# A minibinder against the sheet face of RsfS

A tryptophan lies on the β-sheet of the gammaproteobacterial ribosomal silencing factor RsfS, with acidic side chains and partly hydrophobic loops around it. This surface is the site for an 84-residue minibinder.

The target sequence is: MKDIIVAAIEDAKGNDITVIDVQHLTQVTDYMIIVSGTSNRHIQTIAETAYLQAAKHGIEKLGIEGLGKSEWVVVDFADVVLHVMSPPAREHYNIECLWDISQTSAENSTED

The starting binder is: SPPIAATAAALARRAAPKSRRLYRLLKDMGREFREHPEISAEEILRENARELNRLVGRVFGFQVVGVRELGDGSFVFFMIPAPN

Co-folded model of the target and the binder:
């Protein structure tokens, strides 16, 4: 499943693809995939290419949120959650910003 | 490990067979957000954080630490493993 979705977003010319294996951390999904699009149309094309190509391989999406909006689309494939984002949205809503704040506090407390 | 990010709807789909209380809470939060655009997703999370994290911790083993709006009336949760 993951490899099919990665191949689809590559075919759609998605930028800066990150694949995170989370199956040992949670039962929500097995992989989180983050990809950037350069425009509203490109973000929409990446998301649509992903679910249309997945469907050709018998993988039906469970849902899609944010489609038709410009900066962040989420496609739920059950075992994969795909995030298609603009670079500004990726930076602005940066999960690393929330994670960095938490990690920085813990590391400072433990004398890194 | 980076946070896990999933929409409230994605989380509700997974909660449905596991916990009626979590499923209903997630659906109610989503409805409140869509019906009351003057209320931020952050405020809705703050109002429900204790119960949400109790249920999410029990059902999925993680806690919600942030939320972001998608602009179509939906929102994404950011989650980390719950403490033991």
């Amino acid at each position: 499943m993951k490899d099919i979705i990665v191949a689809a977003i590559e075919d759609a010319k998605g930028n800066d693809i990150t694949v995170i294996d989370v199956q040992h951390l949670t039962q929500v999904t097995d992989y989180m995939i983050i990809v950037s699009g350069t425009s509203n149309r490109h973000i929409q094309t990446i998301a649509e290419t992903a679910y249309l190509q997945a469907a050709k391989h018998g993988i039906e999406k469970l849902g899609i949120e944010g489609l038709g909006k410009s900066e962040w689309v989420v496609v739920d494939f059950a075992d994969v959650v795909l995030h298609v984002m603009s670079p500004p949205a990726r930076e602005h809503y940066n999960i690393e910003c929330l994670w960095d704040i938490s990690q920085t506090s813990a590391e400072n407390s433990t004398e890194d | 490990s980076p946070p896990i990010a999933a929409t409230a709807a994605a989380l509700a789909r997974r909660a449905a067979p596991k916990s009626r209380r979590l499923y209903r809470l997630l659906k109610d939060m989503g409805r409140e957000f869509r019906e009351h655009p003057e209320i931020s997703a952050e405020e809705i999370l703050r109002e429900n954080a204790r119960e949400l994290n109790r249920l999410v911790g029990r059902v999925f083993g993680f806690q919600v630490v942030g939320v972001r709006e998608l602009g179509d009336g939906s929102f994404v949760f950011f989650m980390i493993p719950a403490p033991n």

All structures and effects on binding described here come from a structure prediction model, and none from a laboratory measurement.

In the starting complex, the binder's first strand makes a backbone hydrogen bond to target H83. Its first helix presents arginines to target E65 and D76, and its second and third strands cover the tryptophan, target W72. Each design below is made from the working design, the best one up to that point, and is compared with it. All edits are to the binder.

## Target W72 and the flanking loops

The first design combines P2D and L11F. Binder P2, in the N-terminal loop, rests on target I20, while binder L11, in the first helix, lies against target V28. The pair is predicted to be very harmful. The model cannot place the binder with confidence, so there are no new contacts to read. A charge beside a hydrophobic residue or a ring too bulky for the helix could be responsible, but the edits are not separated.

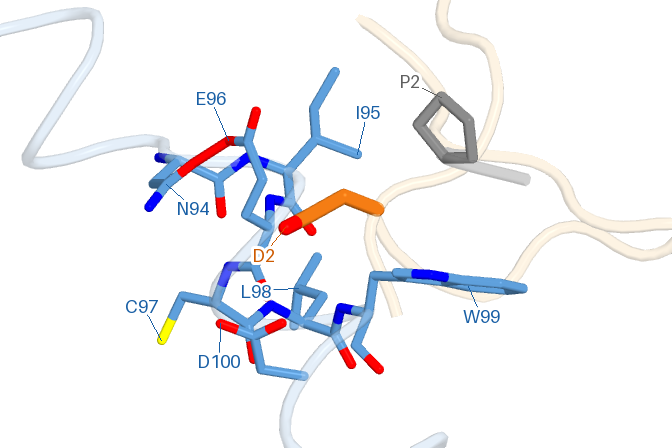
P2D is overlaid on the earlier pose near target I95, L98 and W99, with the old side chain gray, the new one orange and the target's residues blue. Each close-up shows one of several predicted models, with close polar atoms joined by dashes; the text goes by what most predictions agree on, which may be fewer bonds.

L70Y changes a second-strand leucine that sits against target E65, G66 and W72. By the model, this design is far less likely to bind, and it has no reliable pose. The space beside the tryptophan may fit a branched aliphatic side chain better than a long, rigid ring.

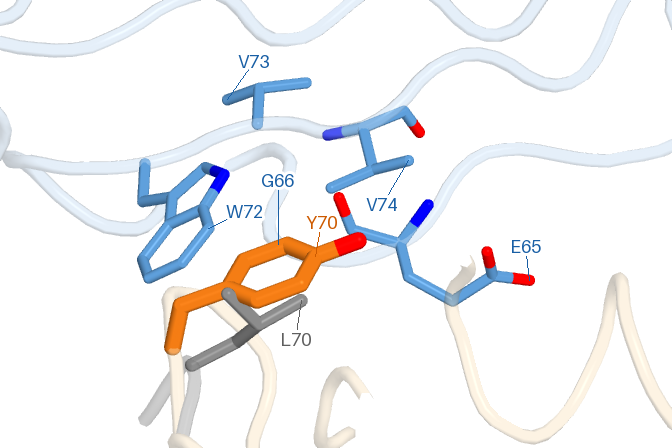
L70Y is overlaid on the earlier pose beside target E65, G66 and W72.

On the same strand, R68A shortens an arginine that lies on target W72 and Y93. The edit is predicted to be helpful and enters the working design. Alanine touches the same aromatic residues. The arginine has no salt bridge to the target, so removing it plausibly spares the cost of confining a flexible, charged side chain while preserving the packing.

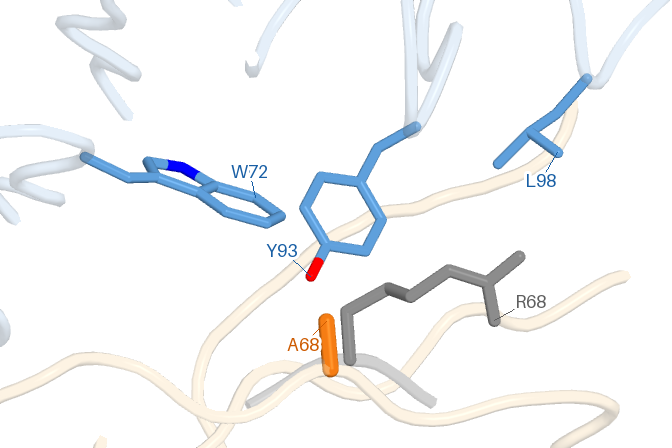
R68A is shown with target W72, Y93 and L98.

L11Q puts a polar amide in place of the helix leucine, which now only grazes target V28. The change is predicted to be strongly harmful, leaving the binder without a dependable placement. So faint a contact does not explain the result. The leucine may instead support the binder's own packing.

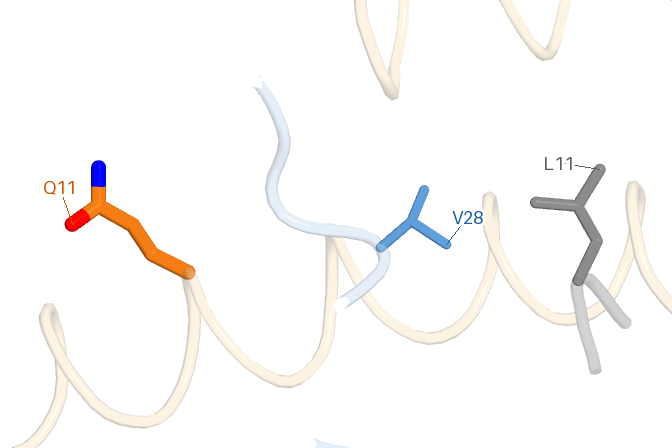
L11Q is laid onto the earlier pose next to target V28.

P3D replaces a loop proline that leans on target L98 and W99. Binding becomes much less likely, by the model, and no convincing complex forms. A carboxylate is probably a poor partner for these hydrophobic side chains, and losing proline may also loosen the backbone leading into the first strand.

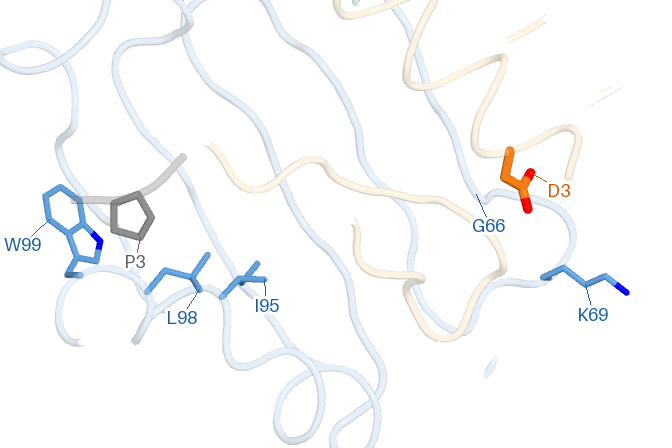
P3D is laid onto the earlier pose near target I95, L98 and W99.

P2I alters the neighboring proline, which in the working design contacts target L25 and W99. It is predicted to be harmless, though it brings no advantage and is not kept. Isoleucine just brushes target L25, and binder F78 picks up a contact with target W99. The proline ring itself seems dispensable here.

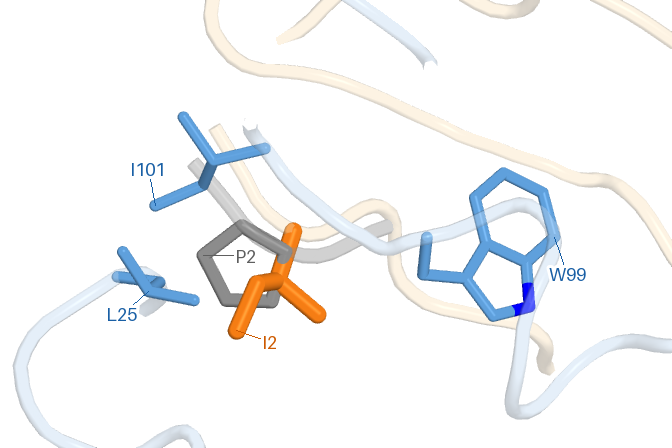
P2I appears with target L25, W99 and I101.

## The acidic patch and the binder's first strand and helix

The next design carries R13T and V76G. Binder R13 forms salt bridges with target E65 and D76 and touches target L62, while binder V76, in the third strand, rests on target W72. Together the edits are predicted to be very harmful, and the binder's position becomes uncertain. Threonine cannot replace the charge pairing, and glycine removes packing while favoring a strand less than valine does. Either loss could account for the outcome.

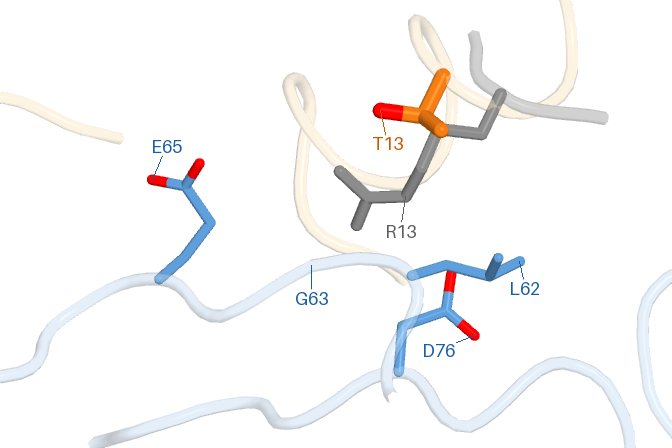
R13T is shown with target L62, E65 and D76.

L11R brings a positive charge to the leucine at the fringe of target V28. The model makes this design far less likely to bind and finds no trustworthy pose. Since glutamine fares similarly, as does phenylalanine in a paired edit, the likeliest reading is that the binder needs leucine's shape and hydrophobicity here. The target contacts alone do not show why.

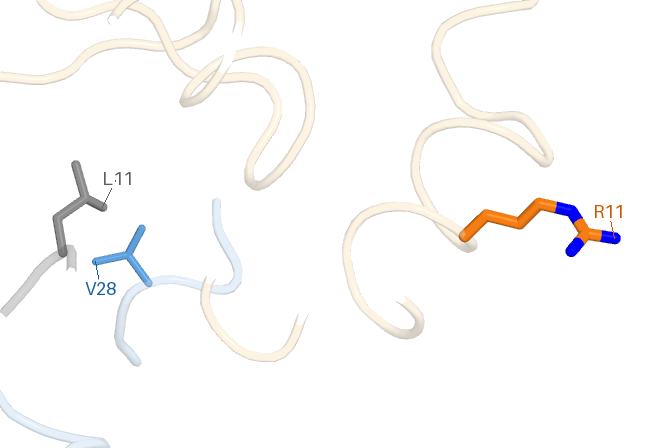
L11R is superimposed on the earlier pose beside target V28.

T7V and S74R both change neighbors of target E65. Binder T7 hydrogen-bonds to that glutamate and packs against it and target V74, and binder S74 also touches the glutamate. The combination is predicted to be severely harmful, with no settled pose. Valine keeps threonine's shape but lacks its hydroxyl, and arginine may crowd the site, so the cause remains open.

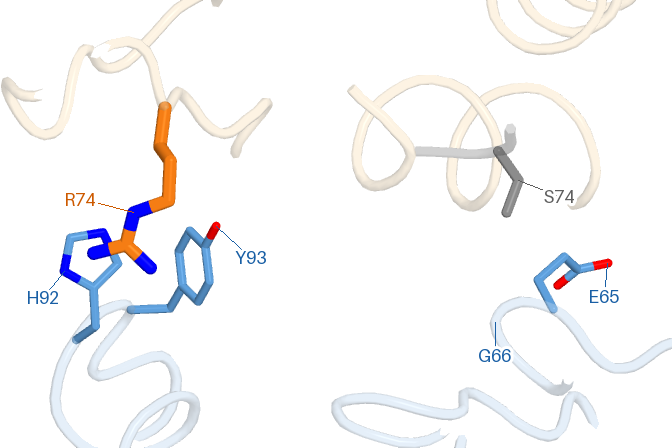
S74R is superimposed on the earlier pose near target E65, G66 and Y93.

A6L enlarges a first-strand alanine that has no consistent contact with the target. This design is more likely to bind, by the model, and becomes the working design. Leucine reaches target V28 and V81, while the hydrogen bond from binder K18 to target Q27 disappears. Covering the valines with a nonpolar side chain apparently outweighs that polar contact.

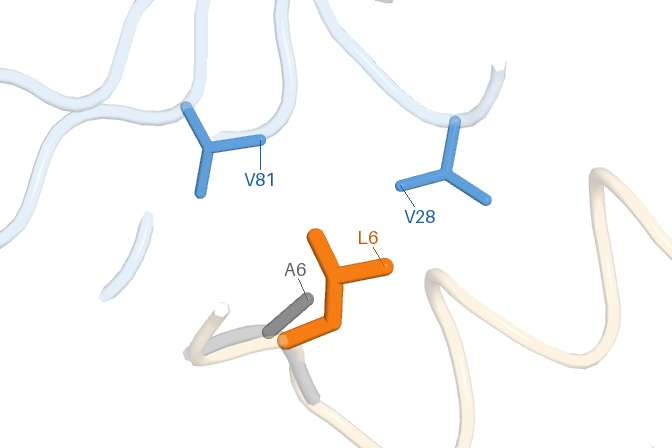
A6L is shown with target V28 and V81.

P3N and T7R come together. Binder P3 lies against target L98, and binder T7 still hydrogen-bonds to target E65 beside target V74. The pair is predicted to be highly harmful, and the model cannot dock it with confidence. Although arginine complements glutamate in charge, it may not fit where threonine does. Loss of the proline is just as plausible a cause, given P3D.

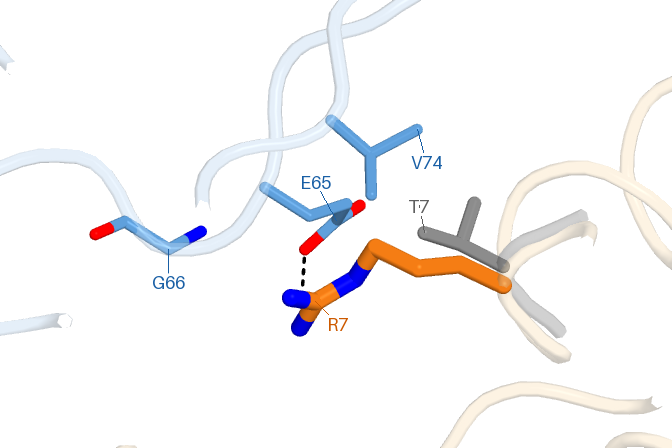
T7R appears with target E65, G66 and V74.

## The binder's second strand and its neighbors

F62L and F75L exchange phenylalanines for leucines. Binder F62 contacts target L25 and T26, whereas binder F75 has no lasting contact with the target. The pair is predicted to be helpful, and both edits are carried forward. Binder L62 now meets target T26 and V28, binder P81 gains target L25, and binder L75 stays out of the interface. A smaller side chain may let this target loop settle more closely, though an effect of F75L on the binder's fold cannot be excluded.

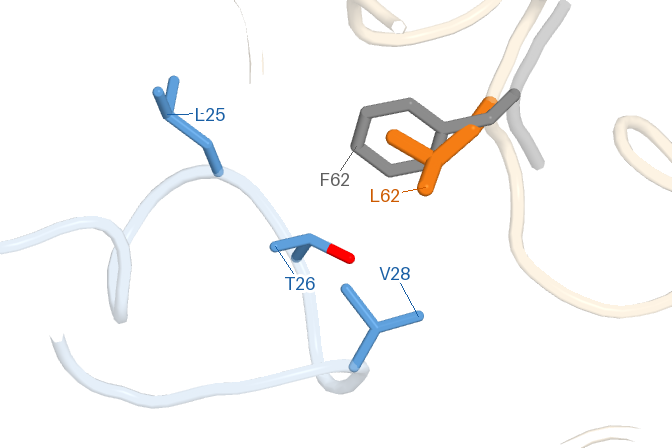
F62L is shown with target L25, T26 and V28.

Another design pairs P2D with D72H. Binder P2 here touches target I20, and binder D72, in the loop between the second and third strands, hydrogen-bonds to the backbone of target G66. The result is less likely to bind, by the model. The pose shifts, with the new aspartate still on target I20 and the histidine only skimming target L67. Binder L70 gains target V74, and binder F78 loses target I95. The missing hydrogen bond is a reasonable suspect, but neither edit is tested alone.

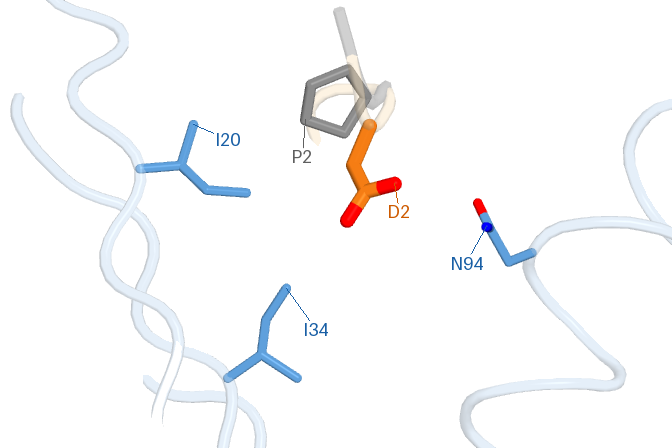
P2D is shown near target I20, I34 and N94, with the old binder laid onto the new pose.

L70F places a ring where leucine contacts target E65, G66 and W72. It is predicted to be very harmful. Phenylalanine keeps those neighbors and adds target V74. Binder E69 gains a backbone hydrogen bond to target Y93 and binder F78 reaches target W99, while binder S74 parts from target E65. These contacts do not readily explain so large a drop. Taken with L70Y, the result suggests that aromatic bulk strains the fit, with or without a hydroxyl.

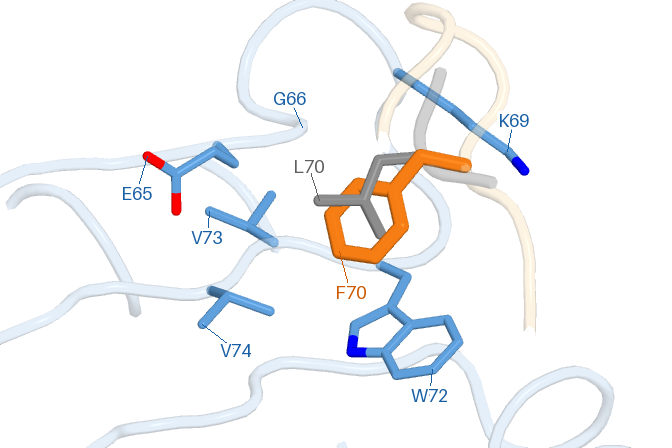
L70F appears among target E65, G66, W72 and V74.

## The helix arginines and the third strand

A5R and R14V add one arginine and remove another. Binder A5 makes the backbone hydrogen bond to target H83. Binder R14 forms a salt bridge with target D76, hydrogen-bonds to the backbones of target V28 and A78, and lies against that valine. By the model, binding is much less likely. In a shifted pose, binder R5 keeps the backbone bond and touches target M32 and H83, but binder V14 retains only the packing on target V28. Binder R13 loses its salt bridge to target E65, binder A9 leaves that glutamate, and binder I4 leaves target L25. New contacts, including a hydrogen bond from binder S74 to target E65, seem unable to offset the loss of this polar network, though A5R may contribute too.

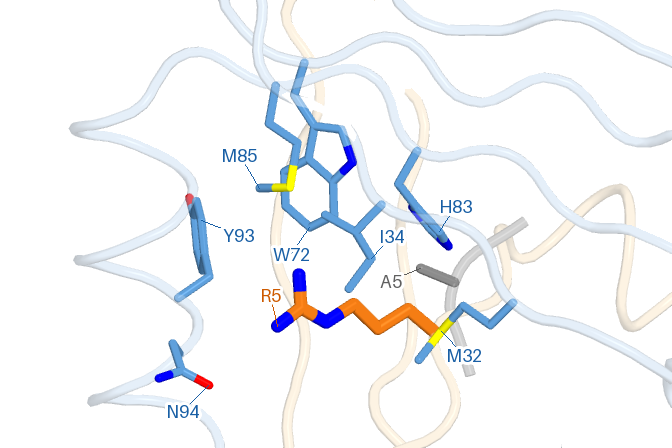
A5R is shown with target M32, W72, H83 and Y93.

F78A removes a third-strand ring that rests on target W72, Y93 and I95. The edit is predicted to be harmless, and the working design stays as it is. The new alanine touches target W99, and binder A5 gains target I95. Such local rearrangement may compensate for the missing ring.

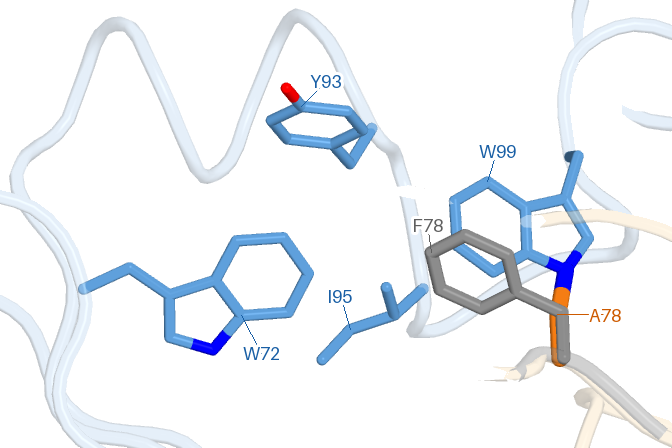
F78A appears with target W72, Y93, I95 and W99.

F78V puts a branched side chain in place of the same ring on target W72, Y93 and I95. This design is about as likely to bind, by the model, and is not adopted. Valine makes only glancing contact with target I95, L98 and W99, and binder A5 again meets target I95. The phenylalanine appears to contribute less than its contacts would suggest.

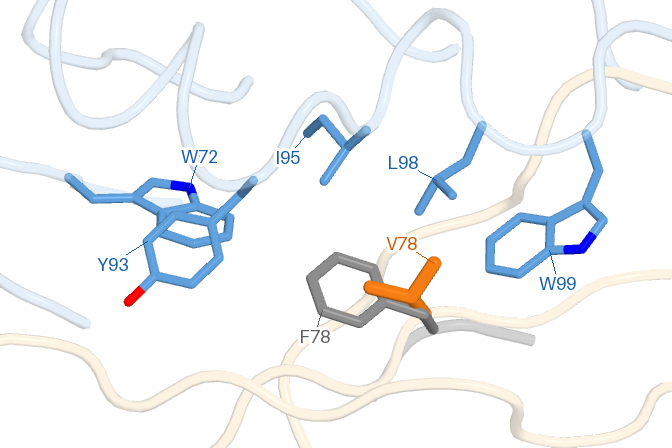
F78V is shown with target W72, Y93, I95, L98 and W99.

S74K lengthens the serine beside target E65. It is predicted to be harmless but no improvement, so serine stays. Lysine lies against the glutamate without forming a salt bridge, which may be why the charge adds nothing. Tolerance of a long cation here casts suspicion on T7V in the earlier pair with S74R, although lysine and arginine differ in shape.

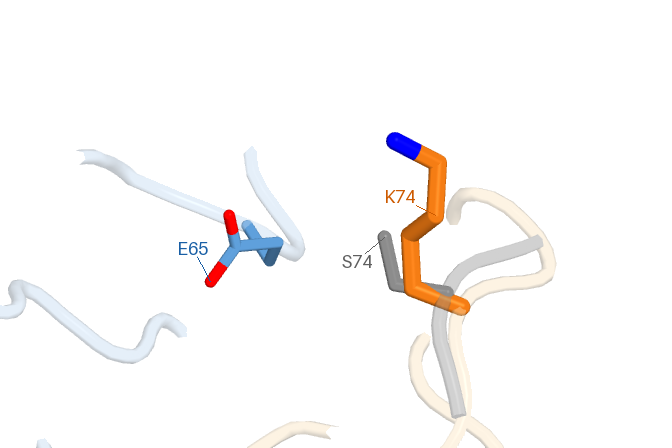
S74K is shown beside target E65.

R14I and V65W change the arginine that engages target V28, D76 and A78, along with a second-strand valine that has no stable target contact. The pair is predicted to be strongly harmful. Isoleucine keeps only the packing on target V28, and tryptophan reaches target I101 and S105. Contacts appear elsewhere, such as binder R13 on target A78, but binder I4 again loses target L25, and target E65 loses binder A9 and its salt bridge with binder R13. The same losses accompany R14V, which implicates removal of the arginine without isolating it.

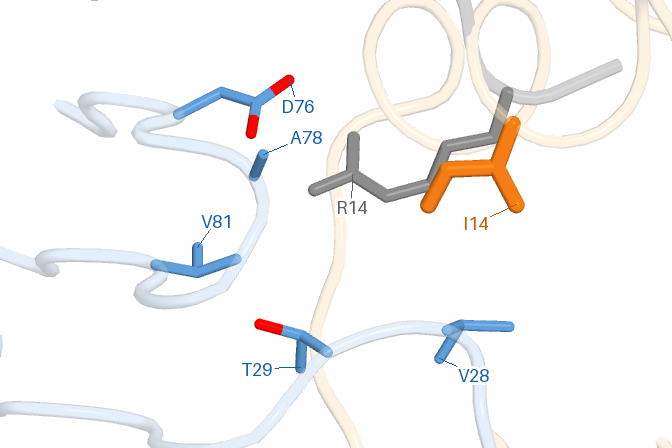
R14I appears with target V28, T29, D76, A78 and V81.

## The whole interface

The best design overall carries R68A, A6L, F62L and F75L. By the model, it is far more likely to bind than the start, and its interface is predicted with confidence.

Its sequence is: SPPIALTAAALARRAAPKSRRLYRLLKDMGREFREHPEISAEEILRENARELNRLVGRVFGLQVVGVAELGDGSLVFFMIPAPN

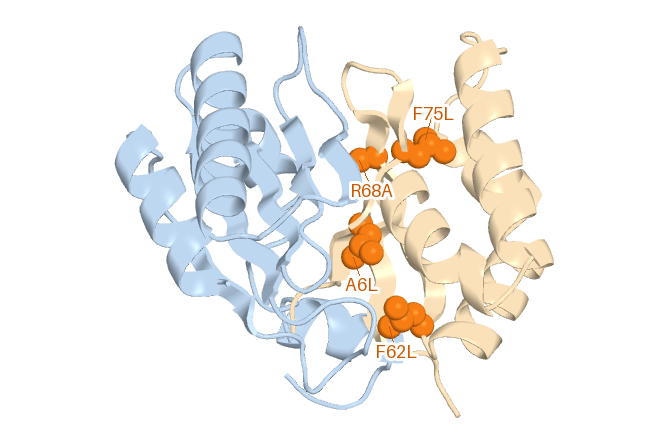
The final complex shows the target in pale blue and the binder in pale orange, with side chains that differ from the start as orange spheres.

The predictions favor a binder that hydrogen-bonds through its backbone at position 5 to target H83 and meets target E65 and D76 with a small hydroxyl side chain at position 7 and arginines at 13 and 14. Binder D72 adds a hydrogen bond to the backbone of target G66. The evidence for these polar side chains comes from paired edits, so their individual weights are uncertain.

Around them, the predictions favor modest nonpolar side chains: leucine at binder position 6 against target V28 and V81, alanine at 68 and leucine at 70 against target W72, and leucine at 62 beside target T26, together with leucine at 75. Binder P3 and L11 are best retained, while positions 2, 74 and 78 allow some variation. The changes to avoid are aromatic rings at binder position 70, polar or charged residues at 3 and 11, and combinations that remove the binder's polar partners for the acidic patch.